Side-chain changes in a minibinder designed against a mycobacterial DUF732 protein

The target, a DUF732 domain-containing protein from a Mycobacterium species, is represented by this sequence: MRTYVAILGYIMVGFTLAFHGAPTAQADEDSFVRSVQSLGFPQAPTNLKSIAQSACYYVKLNRDPDEVLGRIIRMTRAEPEQGRQFFRLAVDEFCPEFHGVAG

The starting design is a minibinder of 63 residues: SKKERKEIIKKILKYLKSIKDEDEKLNAKQFFIAFLIKILGEDENDEEIMKELDKVLDEIEKQ

In silico complex, binder last:
């Protein structure tokens, strides 16, 4: 289907442009990446930040925190305790108004 | 526009259904989820957009 090729091309361009627009809180984000890397997460820094920011958005949408944790574990292949620590750090970095939601 | 957005989302879901490899599908899901949050999630006070995004993210996760 020609439509799939067009979608892939459009998404690749959009992905590149979205990264060029990322602003400002770099020092806090670098600290987040270092913290989760010290917990043993091997993913690339941009992938770690993307998963963390998405987790915060699901919390903002009022998704069940246990489901958000399960998503983090699935995406990072983490152990449950490791994934919960990731979730805590993600909330404190990207959505601190929800402190405590990760348990 | 809203109509164009719905067409793009339909194409995303169709593409995700076509992916056979589970690791590739997970990577594609995360990419599209992050993409849609970026372009639609900027107006957190627009309740209609937030409901639409919530629904679309759920549909993507189900693939």
């Amino acid at each position: 289907m020609r439509t799939y090729v067009a979608i892939l091309g459009y998404i690749m361009v959009g992905f590149t442009l979205a990264f060029h627009g990322a602003p400002t809180a770099q020092a806090d984000e670098d600290s987040f990446v270092r913290s989760v890397q010290s917990l043993g997460f091997p993913q690339a820094p941009t992938n770690l930040k993307s998963i963390a920011q998405s987790a915060c958005y699901y919390v903002k949408l009022n998704r069940d925190p246990d489901e958000v944790l399960g998503r983090i574990i699935r995406m990072t292949r983490a152990e449950p305790e490791q994934g919960r620590q990731f979730f805590r750090l993600a909330v404190d970095e990207f959505c601190p108004e929800f402190h405590g939601v990760a348990g | 526009s809203k109509k164009e957005r719905k067409e793009i989302i339909k194409k995303i879901l169709k593409y995700l259904k076509s992916i056979k490899d589970e690791d590739e599908k997970l990577n594609a899901k995360q990419f599209f989820i992050a993409f849609l949050i970026k372009i639609l999630g900027e107006d957190e006070n627009d309740e209609e957009i937030m409901k639409e995004l919530d629904k679309v993210l759920d549909e993507i996760e189900k693939q």

The site is largely helical. It offers nonpolar and aromatic side chains (Ile11, Ile51, Tyr57, Tyr58, Leu61 and Met75), the hydroxyls of Ser50 and Ser54, and the positive charges of Lys60, Arg63, Arg71, Arg74 and Arg77. The binder meets it with its second and third helices and the loop between them. All structures and binding outcomes described here come from computation, with no laboratory measurement behind them. Each mutant carries one change to the binder and is compared with the current lead, the best design up to that point, which at first is the starting design.

Glu44Arg is predicted to be damaging. In the binder's loop, Glu44 forms a salt bridge with target Lys60, whereas arginine only grazes target Tyr57, and binder Met50 loses its contact with that tyrosine. Replacing an attractive charge pair with like charges probably accounts for the loss.

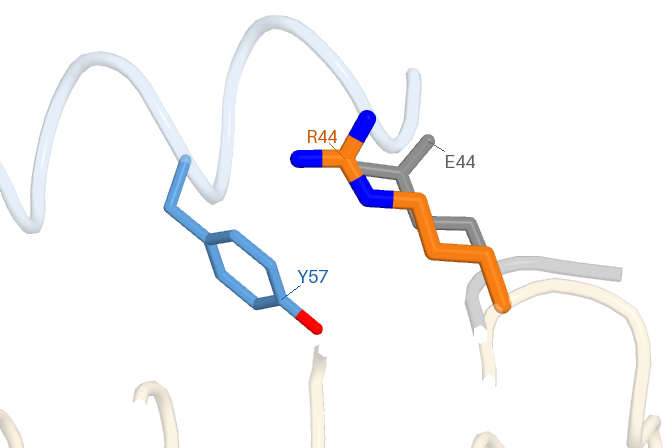
Glu44Arg near target Tyr57, with the old side chain in gray, the new one in orange and target residues in blue. Throughout, dashed lines are the polar contacts of just the one model drawn; the text counts only contacts that most of the models share.

Lys14Met, in the first helix, leaves predicted binding about the same. The lysine has no consistent contact with the target, while methionine rests against target Tyr4, and binder Glu61 gains some packing with target Tyr58. These additions bring no evident benefit, and the change is not kept.

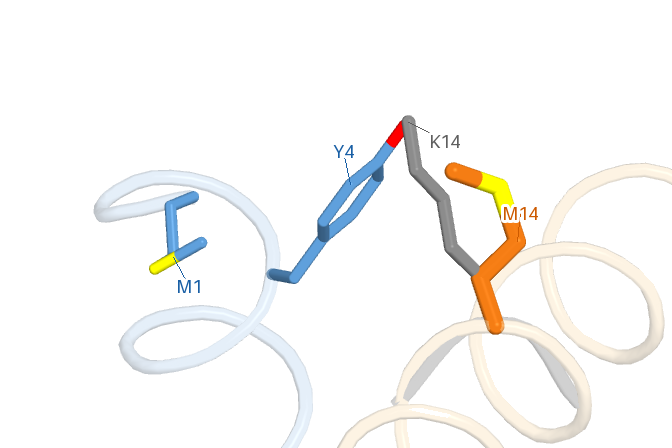
Lys14Met with target Met1 and Tyr4.

With Ile37Asp, predicted binding is much weaker. Ile37 lies in the second helix, against target Ser54 and Tyr57, and the mutant cannot be placed reliably on the target. Aspartate offers little nonpolar surface to an aromatic ring, and its charge is probably costly to shield from water here.

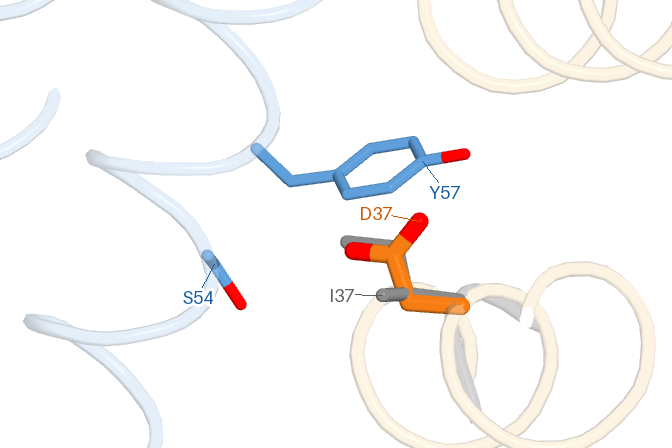
Ile37Asp with target Ser54 and Tyr57.

Glu61Gln is predicted to be severely damaging. From the third helix, Glu61 hydrogen bonds to target Tyr58 and forms salt bridges with target Arg71 and Arg74; with glutamine, the binding arrangement becomes uncertain. Because glutamine has nearly the same shape and can still hydrogen bond, the missing negative charge is the likely cause.

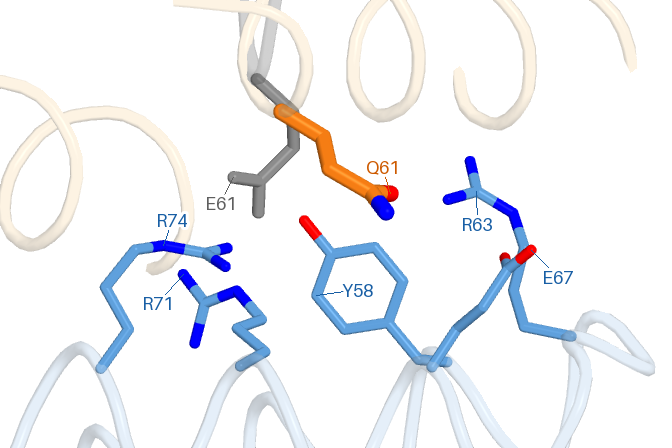
Glu61Gln with target Tyr58, Arg71, Arg74 and nearby residues.

Predicted binding is weaker for Gly41Glu. Gly41 sits in the binder's loop, in glancing contact with target Tyr57, and no dependable complex emerges for the mutant. The loop may need a backbone conformation that glycine adopts easily, or there may be little room for a side chain.

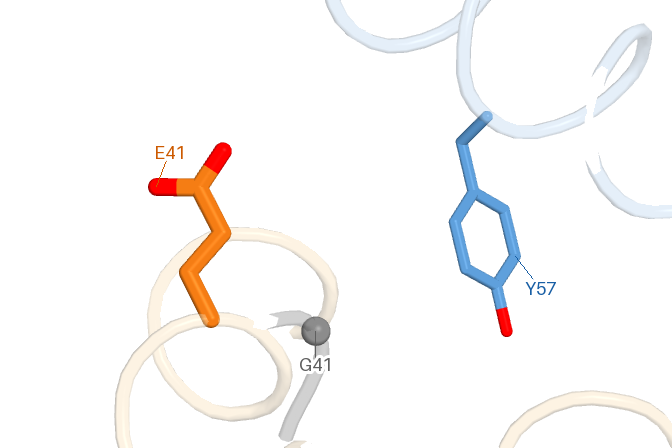
Gly41Glu beside target Tyr57.

The conservative change Ile37Leu is predicted to be damaging. Leucine still meets target Ser54 and Tyr57, but binder Met50 and Leu53 both lose contact with the tyrosine. Moving the branch point of the side chain appears to disturb the neighbouring packing, even though size and nonpolar character are preserved.

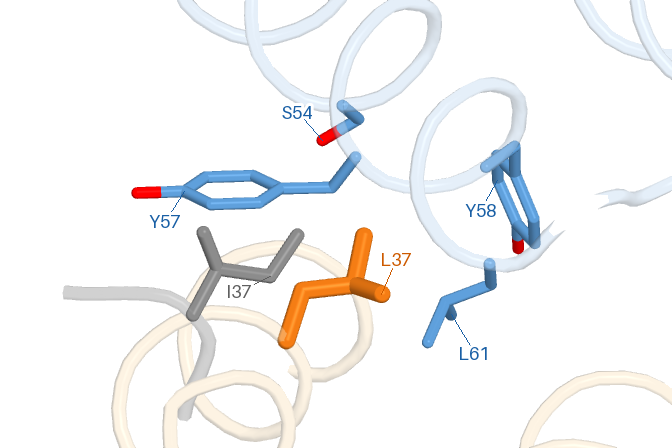
Ile37Leu with target Ser54, Tyr57, Tyr58 and Leu61.

Ile8Met is predicted to be advantageous. Neither residue at this position in the first helix makes a lasting contact with the target, so the interface does not explain the gain. An effect on the binder's own packing is possible but unproven. This mutant becomes the current lead.

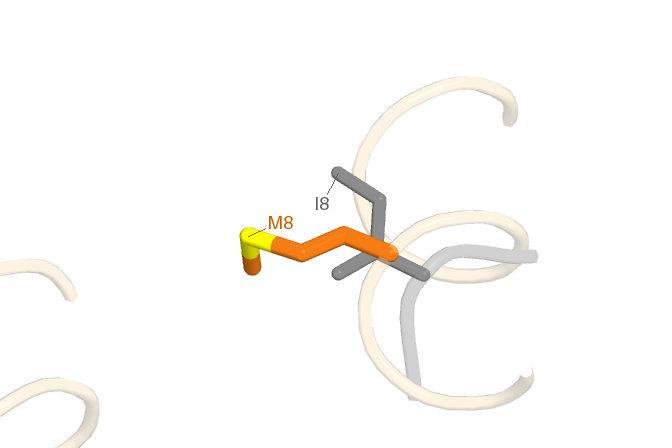
Ile8Met, with no target residue close enough to be drawn.

Leu57Phe gives much stronger predicted binding. In the third helix, the leucine contacts only target Tyr58, whereas phenylalanine reaches target Tyr57, Tyr58 and Leu61. The binder also shifts on the target: the backbone of its Gly41 hydrogen bonds to target Tyr57, its Glu44 lies against target Lys60, and its Met50 meets target Leu61. Binder Glu61 gives up some packing with target Arg71 but keeps the salt bridge. The broad ring plausibly fills this aromatic and aliphatic patch more completely. The change joins Ile8Met in the current lead.

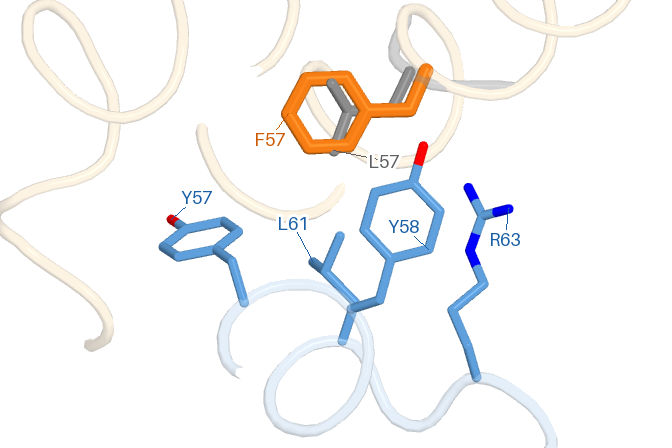
Leu57Phe with target Tyr57, Tyr58, Leu61 and Arg63.

For Glu61Pro, predicted binding is far weaker. No trustworthy placement is found once the glutamate's bonds to target Tyr58, Arg71 and Arg74 are removed. Proline may also distort the helix, although the glutamine mutant suggests that losing the charge is enough.

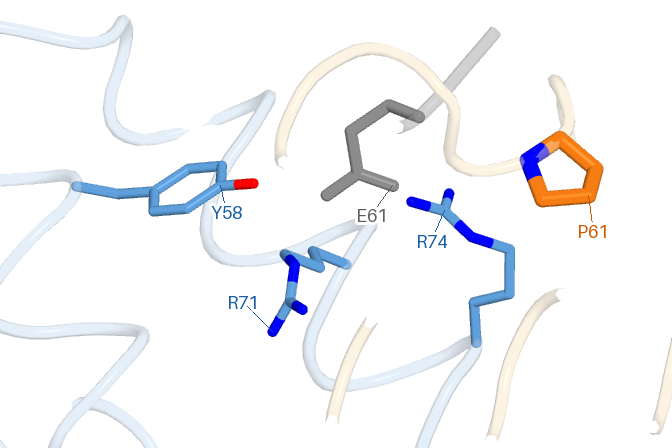
Glu61Pro with target Tyr58, Arg71 and Arg74.

Gln30Ala is predicted to be highly damaging. From the second helix, Gln30 hydrogen bonds to the backbone of target Ser50 and to the side chains of target Ser50, Ser54 and Arg71, while lying against target Ile51 and Met75. The mutant has no well-defined position on the target, presumably because a methyl group supplies neither the reach nor the polar atoms for this network.

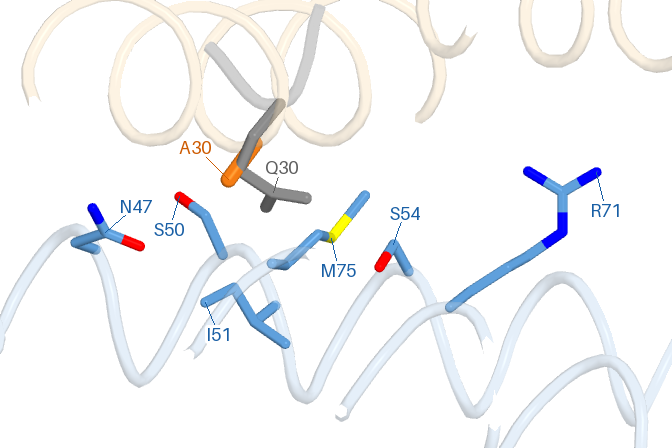
Gln30Ala with target Ser50, Ile51, Ser54, Arg71, Met75 and Asn47.

Phe35Tyr is predicted to be tolerated, with no clear gain or loss. Phe35, in the second helix, touches target Ile11, and the tyrosine does not maintain that contact. This particular contact therefore seems to contribute little. The current lead retains phenylalanine.

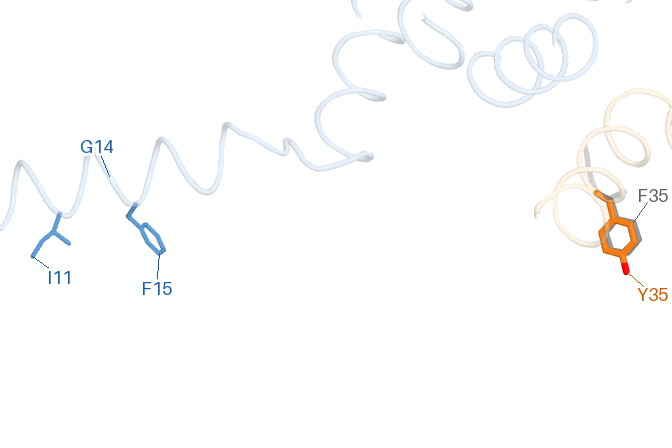
Phe35Tyr with target Ile11, Gly14 and Phe15.

Gly41Leu makes predicted binding much weaker. In the current lead, the glycine backbone hydrogen bonds to target Tyr57, while the mutant yields no reliable complex. Since both a charged and a nonpolar replacement are unfavourable, the likely constraint is space or backbone geometry.

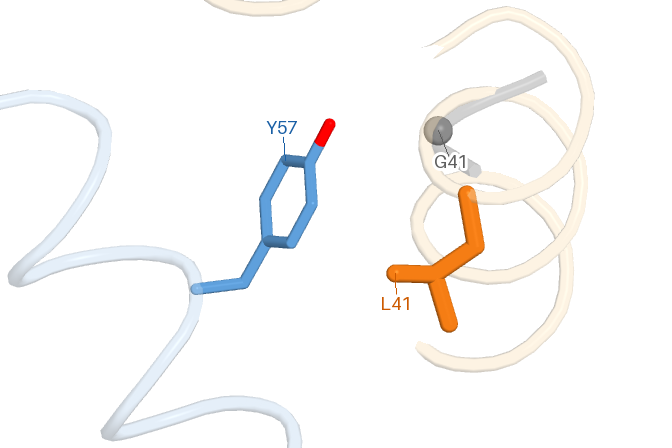
Gly41Leu beside target Tyr57.

Gln30Lys is predicted to be very damaging. The network with target Ser50, Ser54 and Arg71 gives way to an uncertain binding arrangement. Lysine is long enough, but its amino group cannot accept hydrogen bonds and would bring positive charge close to the arginine. Together with the alanine mutant, this points to a need for the amide, which both donates and accepts.

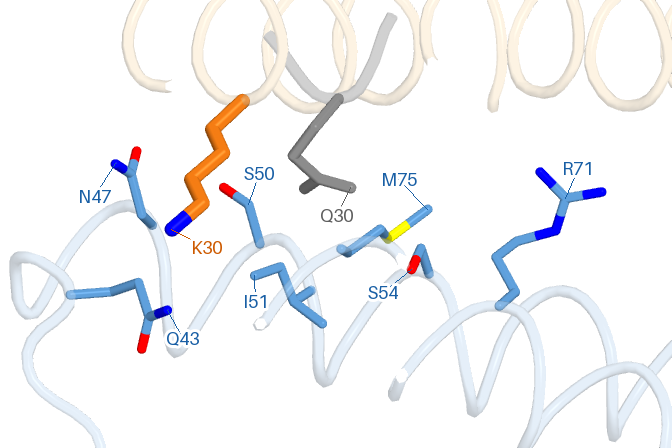
Gln30Lys with target Ser50, Ser54, Arg71 and surrounding residues.

Predicted binding falls sharply with Ile37Val. Valine keeps contact with target Tyr57 but meets target Gln53 in place of Ser54, and the binder shifts. Binder Phe57 loses contact with target Tyr57, and binder Glu44 loses its packing with target Lys60. Valine branches like isoleucine but is one carbon smaller, so, taken with the leucine and aspartate mutants, the position appears to need both the length and the shape of isoleucine.

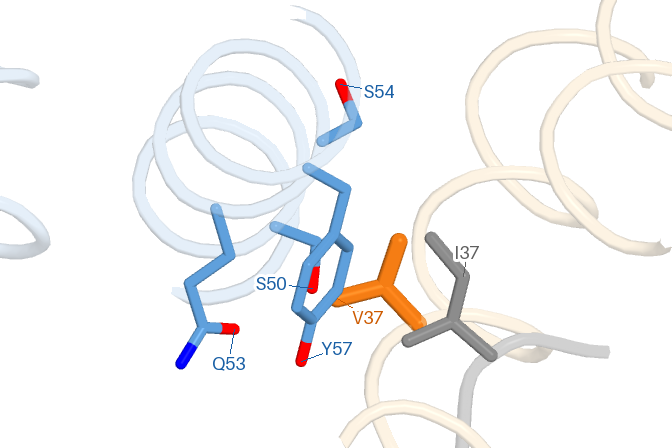
Ile37Val with target Ser50, Gln53, Ser54 and Tyr57.

Tyr15Ser makes little difference to predicted binding. The tyrosine, in the first helix, has no persistent target contact, and serine merely brushes target Thr3. The ring seems unnecessary for the interface, but removing it offers no advantage and the current lead stands.

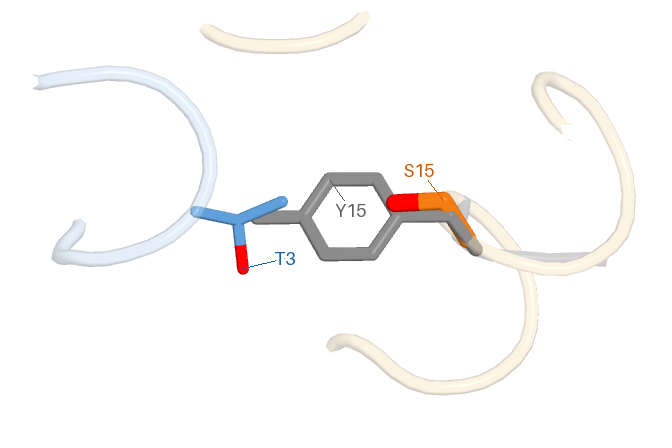
Tyr15Ser near target Thr3.

A large loss of binding is predicted for Ile33Trp. Ile33, in the second helix, rests against target Tyr58, and the mutant cannot be positioned with confidence. The bulky indole probably does not fit where the compact isoleucine does. Aromatic bulk near this tyrosine evidently has different effects depending on which binder position supplies it.

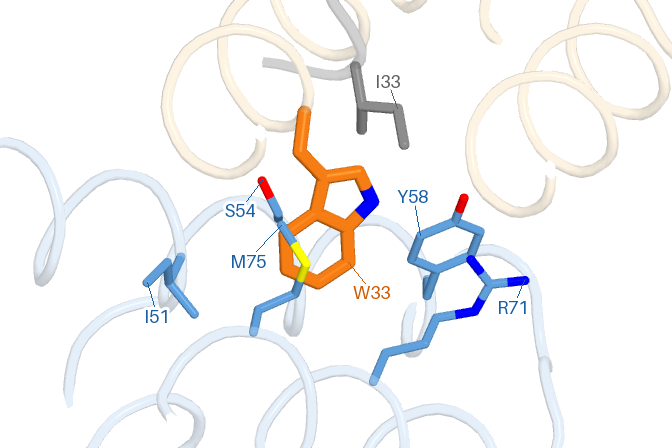
Ile33Trp with target Ile51, Ser54, Tyr58, Arg71 and Met75.

Leu53Lys is predicted to be strongly damaging. In the third helix, Leu53 lies against target Tyr57, which lysine hardly reaches. The hydrogen bond from the backbone of binder Gly41 to that tyrosine disappears, as does the packing of binder Glu44 with target Lys60 and of binder Gln30 with target Met75. A flexible, charged side chain appears to loosen the nonpolar cluster around the tyrosine, with effects across the interface.

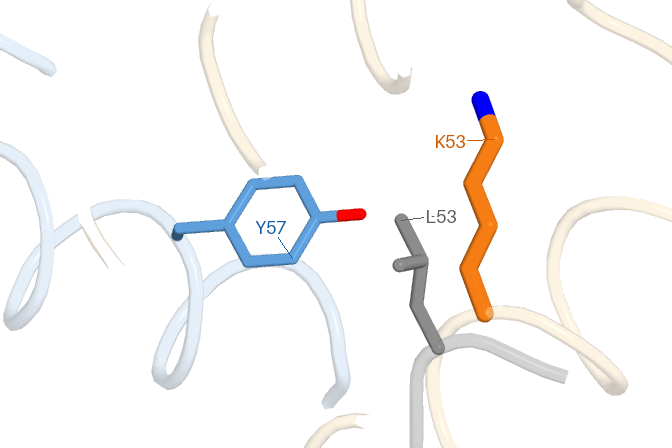
Leu53Lys beside target Tyr57.

Glu61Phe leads to far weaker predicted binding. The mutant lacks a credible placement, and phenylalanine can reproduce neither the hydrogen bond to target Tyr58 nor the salt bridges to target Arg71 and Arg74. Aromatic rings can stack with tyrosine and arginine, but here that seems no substitute for a carboxylate.

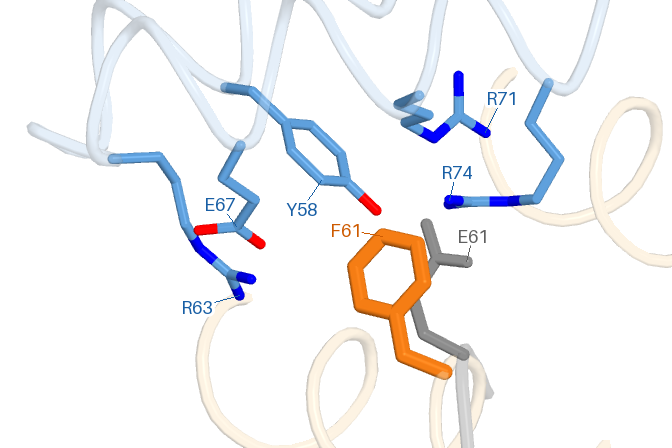
Glu61Phe with target Tyr58, Arg71, Arg74 and nearby residues.

Glu7Gly is predicted to be tolerated, leaving binding essentially unchanged. Neither residue engages the target from this position in the first helix. Glycine generally makes helices less stable, but no cost to the interface is apparent. The change is not adopted.

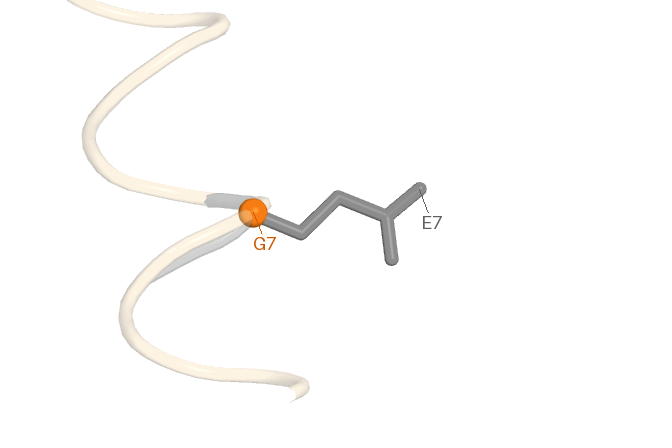
Glu7Gly, with no target residue within drawing distance.

The best design overall is Ile8Met/Leu57Phe, which has a confidently modelled interface and much stronger predicted binding than the starting design. Its sequence is: SKKERKEMIKKILKYLKSIKDEDEKLNAKQFFIAFLIKILGEDENDEEIMKELDKVFDEIEKQ

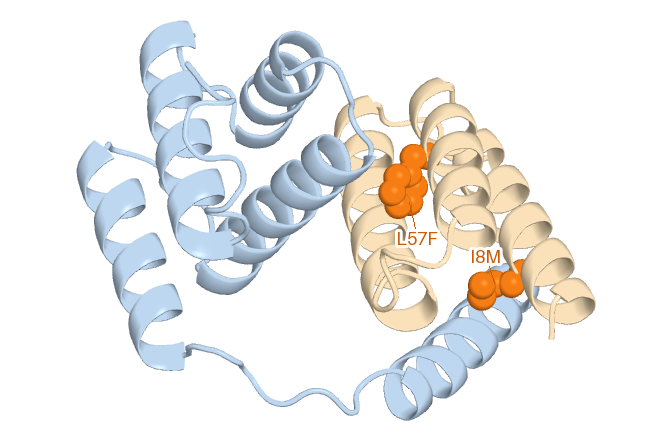
The final complex, with the target in pale blue, the binder in pale orange and the side chains changed by Ile8Met/Leu57Phe as orange spheres.

Against this target, the predictions favour a closely fitted nonpolar surface around target Tyr57, Tyr58 and Leu61. On the binder, that means phenylalanine at 57, isoleucine at 37 and 33, leucine at 53, and glycine at 41, where the loop backbone meets the target. They disfavour charge at 37 or 53, tryptophan at 33, added side chains at 41, and even the near relatives of isoleucine at 37.

The favoured polar residues on the binder are glutamine at 30, for the network with target Ser50, Ser54 and Arg71, and glutamate at 61 and 44, facing target Arg71 and Arg74 and target Lys60, respectively. Replacing the amide at 30, neutralising 61 or reversing the charge at 44 is best avoided. Binder Asp23 also pairs with target Arg77, and binder Asp54 and Asp58 with target Arg63, although these positions are untested. Methionine is preferred at binder position 8 for reasons the contacts do not reveal, while the changes tried at 7, 14, 15 and 35 have little predicted effect.